# Designing a minibinder for an arginine-lined helical site

The target is a dinitrogenase iron-molybdenum cofactor biosynthesis domain-containing protein from the Terrabacteria group.

Target sequence: MPERASEAVLVCLPVGPGRTVGHSWGKAERVALASVRDGAVLTWDERDVGWDRSHDAGTHGSHHARIVRFLREHAVEAVAASHMGPPMEHTLERLGVAVLLGVDGDGEAAAVSAAARVRAGGAPAR

Starting 66-residue binder: MSLLEKIKEKLESIEPESEEEKENQKEIWEYVSLVFPEEVKEGKLEQEFNFFKLKVDGEEISIERN

Backbone model:
């Protein structure tokens, strides 16, 4: 049976102009969903998510819940971001989503790096 | 029945007053069940959401509309 380690890894990251890494995770206006295989980005799909407004306008609970729903709906396996607060980092750990922090610059490179953490640490159980 | 199952039933028993409430109910269940199963089992969870407040204290569950 084929091993899932050879399949593409779906990475989500805040994104700015020109496919650059956006600012902090919890206040992203726009994210990219990047599928990565063998060190290459296969697809790049950007979504307006409005987490900046959700962060400021509602409760923290609903803001985090919305992010969790988004990640689950898209089967995201890893995230990359410049910064993330500890509560959200713990949330992603409980979801089995790999987290790469401290990235900036080229978003495609960040996505490749985040995907590599999934393969090095093993795939999520499901 | 587990406390998580009771939370699910209690959430589902609330008739939503808007599409936004209906979406918030789904979000709450998904979030709580995936992120806080241990806190629920321990009876130590209090979370406020846009349309509801959830509290688990021991074996008591309350879900109140904001």
């Amino acid at each position: 049976m084929p091993e899932r380690a050879s399949e593409a890894v779906l990475v989500c990251l805040p994104v700015g102009p020109g496919r650059t890494v956006g600012h902090s995770w919890g206040k992203a206006e726009r994210v990219a969903l990047a599928s990565v295989r063998d060190g290459a980005v296969l697809t790049w799909d950007e979504r307006d998510v409005g987490w900046d407004r959700s962060h400021d306008a509602g409760t923290h609970g609903s803001h985090h819940a919305r992010i969790v729903r988004f990640l689950r709906e898209h089967a995201v396996e890893a995230v990359a971001a410049s910064h993330m607060g500890p509560p959200m980092e713990h949330t992603l750990e409980r979801l089995g989503v790999a987290v790469l922090l401290g990235v900036d610059g080229d978003g495609e490179a960040a996505a490749v790096s985040a995907a590599a953490r999934v393969r090095a640490g093993g795939a999520p159980a499901r | 029945m587990s406390l998580l199952e009771k939370i699910k039933e209690k959430l589902e028993s609330i008739e939503p007053e808007s599409e936004e409430e209906k979406e918030n109910q789904k979000e709450i269940w998904e979030y709580v069940s995936l992120v806080f199963p241990e806190e629920v089992k321990e009876g130590k969870l209090e979370q406020e959401f846009n349309f509801f407040k959830l509290k688990v204290d021991g074996e008591e569950i309350s879900i109140e509309r904001n």

The target site comprises a loop at Thr59, a helix bearing Ala65 and Val68 beside Arg66, Arg69 and Arg72, and a helical patch around Thr91, Arg94 and Leu95. The binder meets it with its second helix, a strand and a loop. Below, residues numbered up to 50 are the binder's, and higher ones the target's.

All structures are computed, and every verdict on binding is a prediction drawn from them rather than a measurement. Each variant is compared with the parent sequence, the best design so far.

## The binder's second helix

What is the predicted effect on binding of leucine in place of Glu27, arginine in place of Ser33 and phenylalanine in place of Leu34?

Strongly positive. Position 27 trades a salt bridge with Arg66 for packing against Ala65, Arg66 and Arg69, suggesting that the arginines' hydrocarbon stems welcome a nonpolar partner. Phe34 keeps Arg72 but loses Leu95, and Arg33 makes no lasting contact. All three substitutions carry forward.

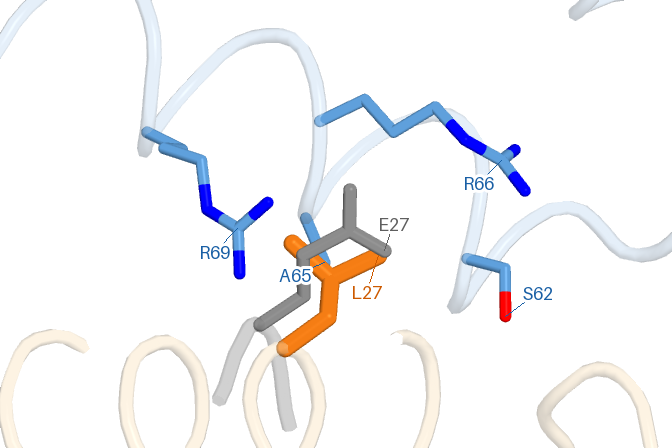
Leucine in place of Glu27 near Ala65, Arg66 and Arg69, with the old side chain gray, the new orange and target residues blue. Here and below, any dashes link polar atoms that lie close in one sampled model; the description keeps to bonds found in a majority of the models.

Do aspartate in place of Glu23, threonine in place of Val35 and leucine in place of Phe36 affect binding at all?

Yes, predicted binding weakens greatly. No reliable pose emerges, but threonine would bring a hydroxyl to where valine rests against Val68 and Thr91.

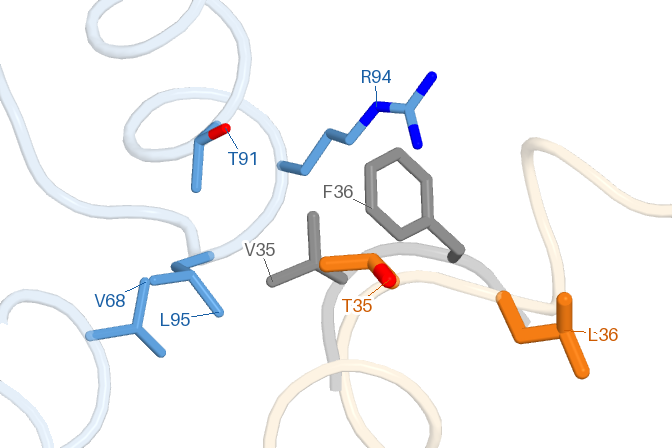
Thr35 and Leu36 overlaid on the parent's pose near Val68, Thr91 and Arg94.

## Around the target's Thr59 loop

Where does the variant with methionine in place of Glu23 and aspartate in place of both Glu39 and Glu48 belong: stronger, weaker or unchanged?

Much weaker, by prediction. Its placement is uncertain, though methionine cannot keep the salt bridge to Arg69, and the shorter Asp39 may struggle to reach Arg94.

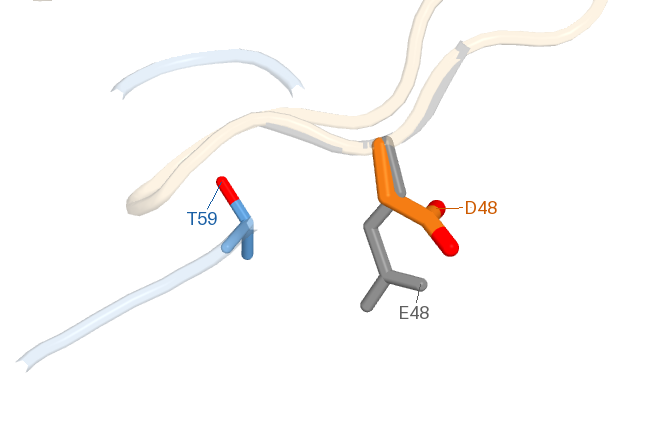
Asp48 overlaid on the parent's pose beside Thr59.

Glutamate in place of Asn24, asparagine in place of Glu48 and leucine in place of Phe49 make a better binder: agree or disagree?

Disagree; predicted binding is far worse. The hydrogen bonds to Ser62 and Thr59 survive, and Leu49 touches Ser62 as well as Gly61, so the contacts leave the loss unexplained.

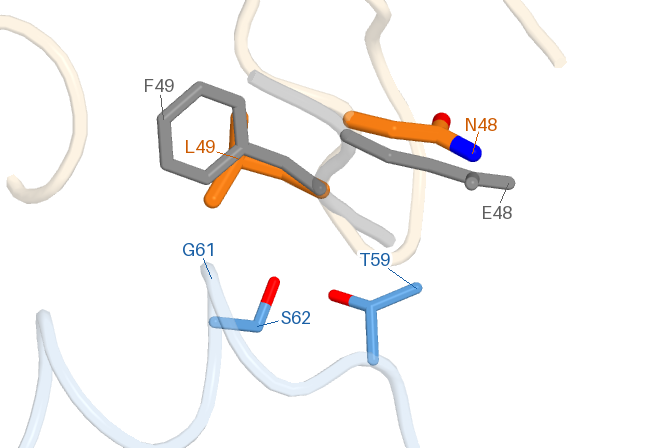
Leu49 and Asn48 near Thr59, Gly61 and Ser62.

Is binding better, worse or the same with threonine in place of both Asn24 and Phe36 and tyrosine in place of Phe49?

Far worse, as modelled. Thr24 loses the hydrogen bond to Ser62, a possible cause. Tyr49 still covers Gly61, and Tyr31 gains a hydrogen bond to Thr91.

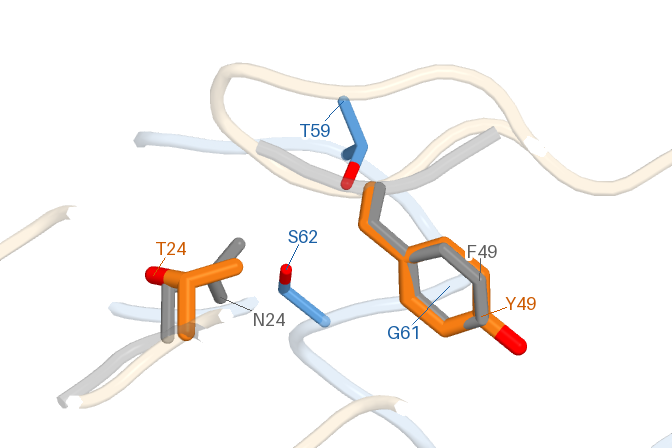
Tyr49 and Thr24 near Gly61 and Ser62.

What is the predicted effect of glutamate in place of Lys26 and aspartate in place of Asn50?

Positive. Asp50 keeps asparagine's hydrogen bonds to Thr59 and Ser62 and adds a salt bridge to Arg66. Position 26 still only grazes Arg69, though negative charge may suit this basic surface. Both substitutions join the parent sequence.

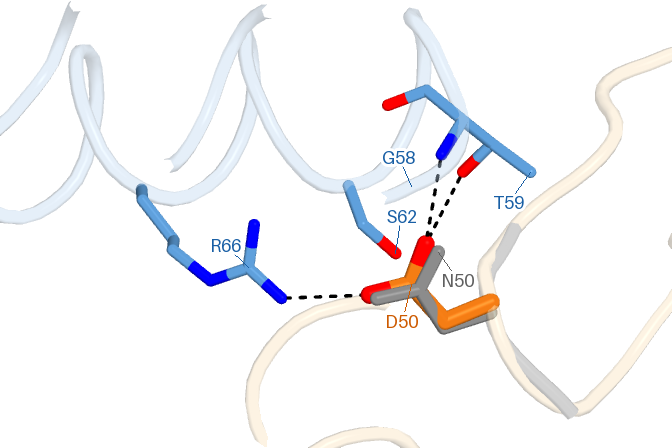
Asp50 with Thr59, Ser62 and Arg66.

Do tyrosine in place of Glu38, threonine in place of Glu48 and aspartate in place of Phe49 do anything to binding?

Yes, they sharply weaken predicted binding, leaving no dependable pose. Phe49's ring lies against Gly61, a surface that a carboxylate probably covers poorly.

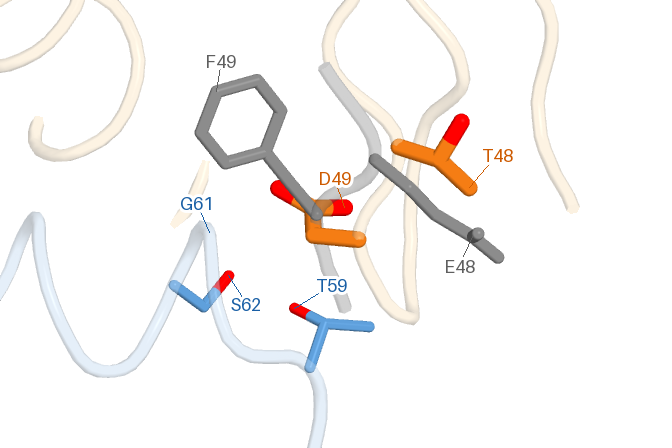
Asp49 and Thr48 overlaid on the parent's pose near Thr59 and Gly61.

## The face around Ala65 and Val68

How would you sort the variant with serine in place of Tyr31 and glutamine in place of Pro37: stronger, weaker or unchanged?

A much weaker predicted binder. Tyr31 packs against His64, Ala65 and Val68, whereas serine only brushes Ala65, probably leaving a hollow. Gln37 scarcely reaches Arg94.

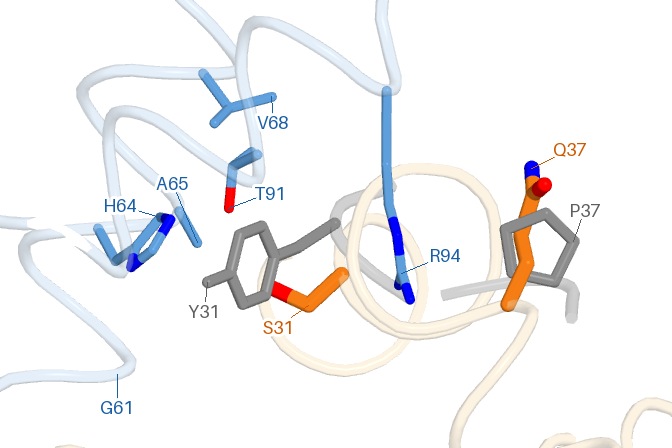
Ser31 and Gln37 with His64, Ala65, Val68 and Arg94.

Methionine in place of Glu23 and isoleucine in place of both Leu27 and Val35 improve binding: agree or disagree?

Disagree; modelled binding is far worse. Position 23 loses its salt bridge to Arg69, and position 27 its contact with Ser62. Ile35 keeps valine's contacts, while the binder's Arg33 comes near Arg72 and may repel it.

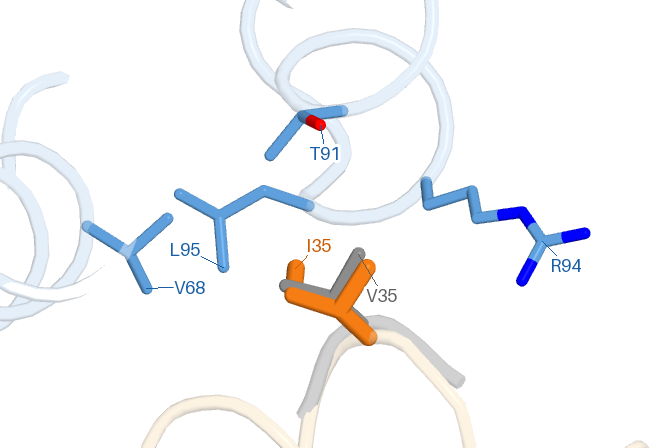
Ile35 among Val68, Thr91, Arg94 and Leu95.

Is the variant with histidine in place of Tyr31, valine in place of Glu39 and serine in place of Phe49 better, worse or the same?

Far worse in prediction. Its contacts cannot be trusted, but two packing side chains shrink and Arg94 loses its acidic partner.

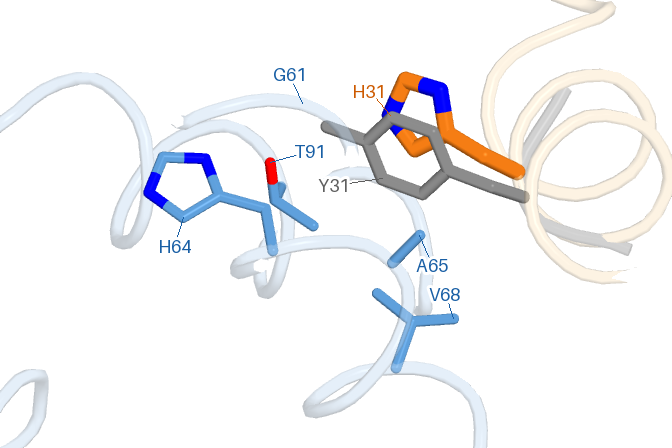
His31 overlaid on the parent's pose near His64, Ala65 and Val68.

What is the predicted effect of asparagine in place of Leu27 and methionine in place of Glu30?

Negative. Asn27 hydrogen-bonds to Arg69 but packs only against Ala65, and Met30 leans on Arg72. Arg69 loses its salt bridges from positions 23 and 30, and a new one from Glu26 apparently cannot offset these losses.

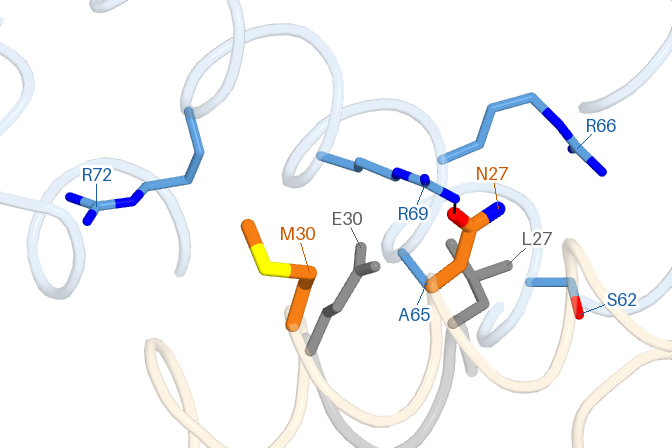
Asn27 and Met30 near Ala65, Arg69 and Arg72.

## The two ends of the site

Do leucine in place of Phe34, arginine in place of Glu39 and glutamine in place of Phe49 change binding at all?

Yes, computed binding falls steeply. The pose is unresolved, though Arg39 would turn an attraction to Arg94 into repulsion, and the rings against Arg72 and Gly61 are gone.

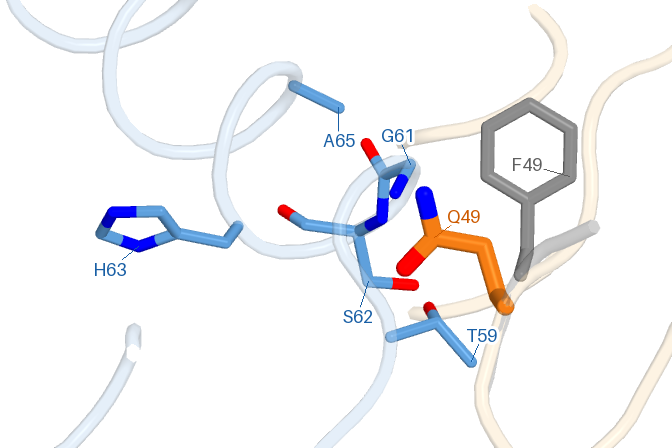
Gln49 overlaid on the parent's pose near Gly61 and Ser62.

Which bin fits arginine in place of Glu26, glutamate in place of Gln47 and alanine in place of Asp50: stronger, weaker or unchanged?

Much weaker, by prediction, with no convincing placement. Alanine cannot supply aspartate's side-chain bonds to Thr59 and Arg66, and Arg26 would add positive charge near Arg69.

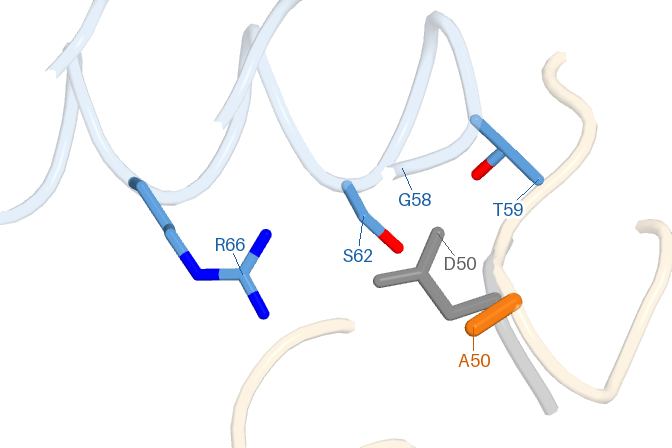
Ala50 with Thr59, Ser62 and Arg66.

Alanine in place of Glu26, leucine in place of Phe34 and threonine in place of Asp50 make a better binder: agree or disagree?

Disagree; it is expected to bind far worse. Thr50 holds Ser62 but releases Thr59 and Arg66, plausibly loosening the loop. Leu34 still touches Arg72.

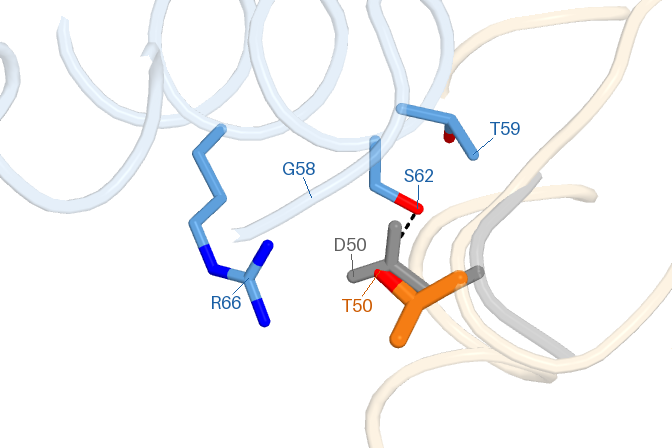
Thr50 with Thr59, Ser62 and Arg66.

Is binding better, worse or the same with glutamate in place of Val35 and tryptophan in place of Glu39?

Far worse, as computed. Glu35 takes over the Arg94 salt bridge and hydrogen-bonds to Thr91, while Trp39 finds no steady partner. These polar links seem a poor exchange for valine's packing against Val68, Thr91 and Leu95.

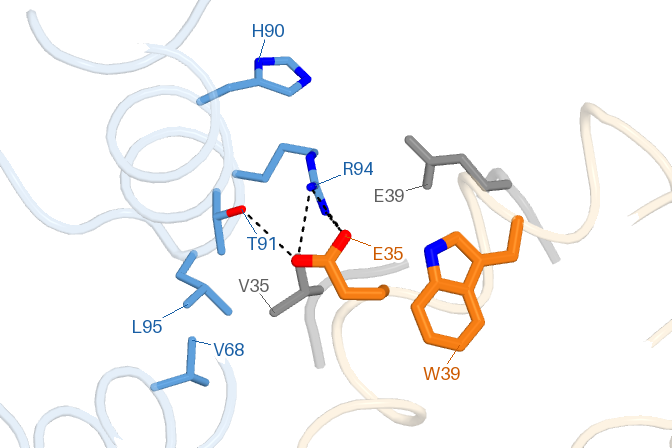
Glu35 and Trp39 near Val68, Thr91, Arg94 and Leu95.

## The binder's aromatic residues and loop

What is the predicted effect of phenylalanine in place of Tyr31, tyrosine in place of Phe34 and glutamine in place of Glu39?

Positive. Phe31 keeps tyrosine's contacts and adds Thr91, perhaps fitting more snugly without the hydroxyl. Tyr34 stays against Arg72, and Gln39 packs against Arg94, so that salt bridge appears dispensable. All three substitutions carry forward.

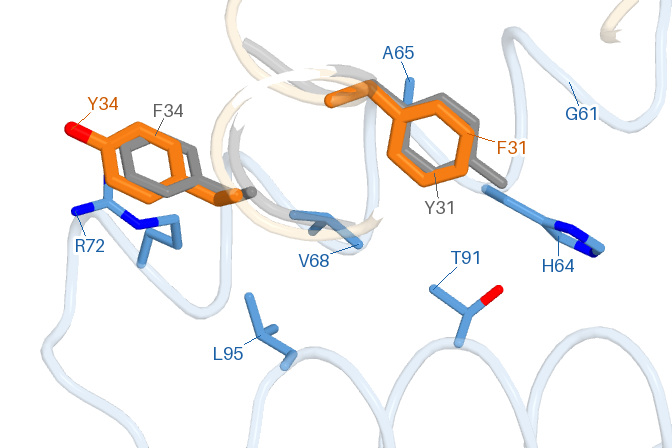
Phe31 and Tyr34 with His64, Val68, Arg72 and Thr91.

Do aspartate in place of both Phe31 and Gln47 and asparagine in place of Asp50 affect binding?

Yes, they greatly weaken predicted binding. No trustworthy pose results, but Asp31 would put a charge into the ring's largely nonpolar seat, and Asn50 cannot form a salt bridge with Arg66.

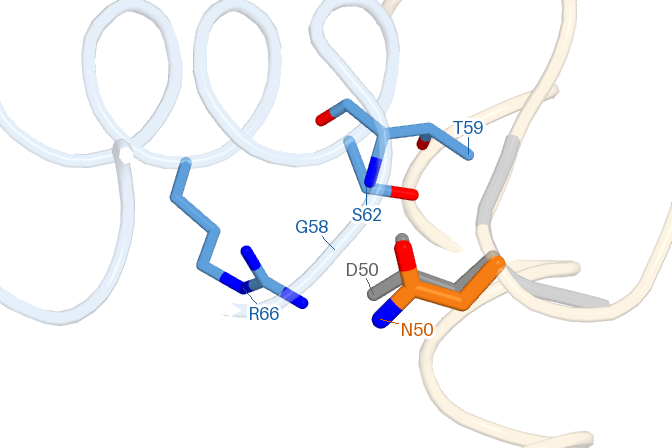
Asn50 overlaid on the parent's pose near Thr59, Ser62 and Arg66.

Where do aspartate in place of Glu30, histidine in place of Tyr34 and asparagine in place of Asp50 leave the binder: stronger, weaker or unchanged?

Weaker, as modelled. Asp30 keeps Arg69, and His34 adds a hydrogen bond to Arg72. The likelier cost is the loss of the salt bridges from position 50 to Arg66 and from Glu23 to Arg69.

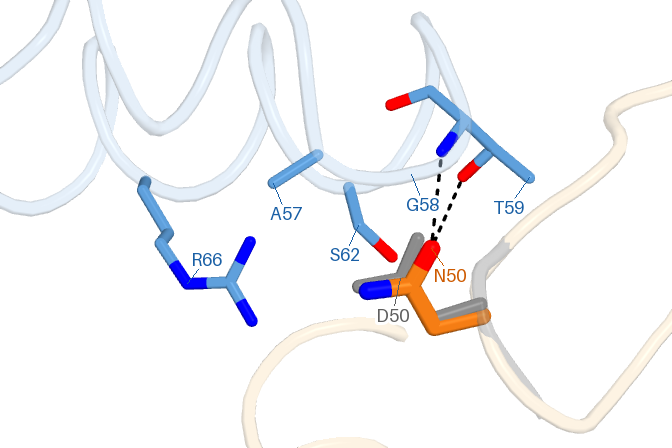
Asn50 with Thr59, Ser62 and Arg66.

Tyrosine in place of Glu23, leucine in place of Phe31 and threonine in place of Phe49 improve binding: agree or disagree?

Disagree; predicted binding is far worse. The binder shifts, with Leu31 reaching only Gly61 and Ala65, Thr49 leaving the target, and Tyr23 replacing the Arg69 salt bridge with packing. The lost rings may help hold the binder in register.

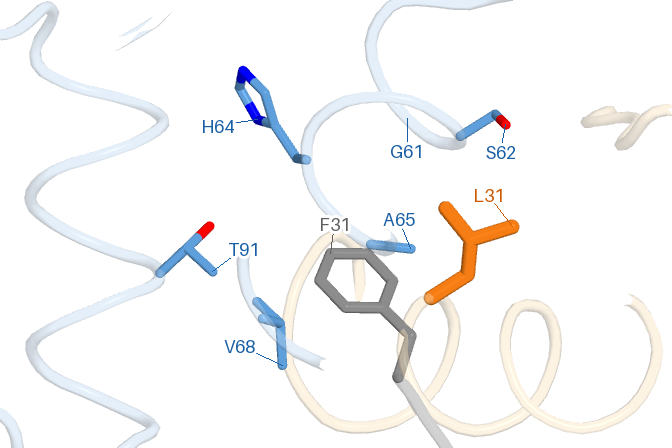
Leu31 near Gly61, His64, Ala65 and Val68.

## The whole interface

The best design carries Glu26, Leu27, Phe31, Arg33, Tyr34, Gln39 and Asp50. Its interface is confidently modelled, and it is predicted to bind far better than the start.

Final sequence: MSLLEKIKEKLESIEPESEEEKENQELIWEFVRYVFPEQVKEGKLEQEFDFFKLKVDGEEISIERN

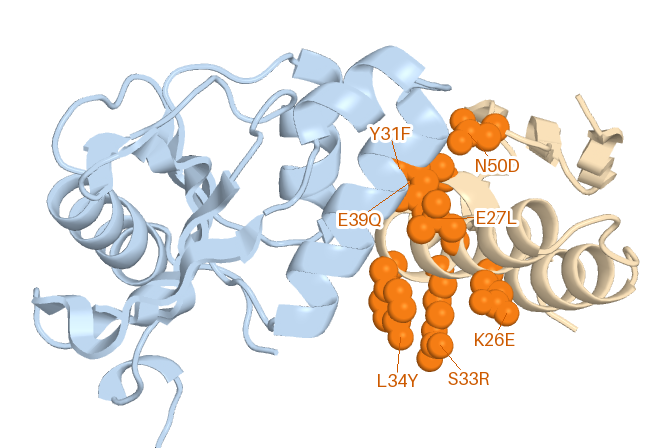
The final complex, with the target pale blue, the binder pale orange and side chains that differ from the start as orange spheres.

Because the substitutions come in groups, each position's role is an inference. The predictions favor a nonpolar stripe of Leu27, Phe31 and Val35 running from the target's Ala65 to Thr91, with tyrosine or phenylalanine at 34 against Arg72. In the binder's loop, they favor Phe49 over Gly61 and Asp50 linking Thr59, Ser62 and Arg66. Around these, Glu23 and Glu30 pair with Arg69, Asn24 bonds to Ser62, and neutral Gln39 suffices beside Arg94.

The predictions disfavor small or charged residues at 31, polar ones at 27 and 35, and removing the acids at 23 and 50. Even mild substitutions deserve caution: the variant with isoleucine at 27 and 35 fares far worse, as does every variant that replaces Phe49.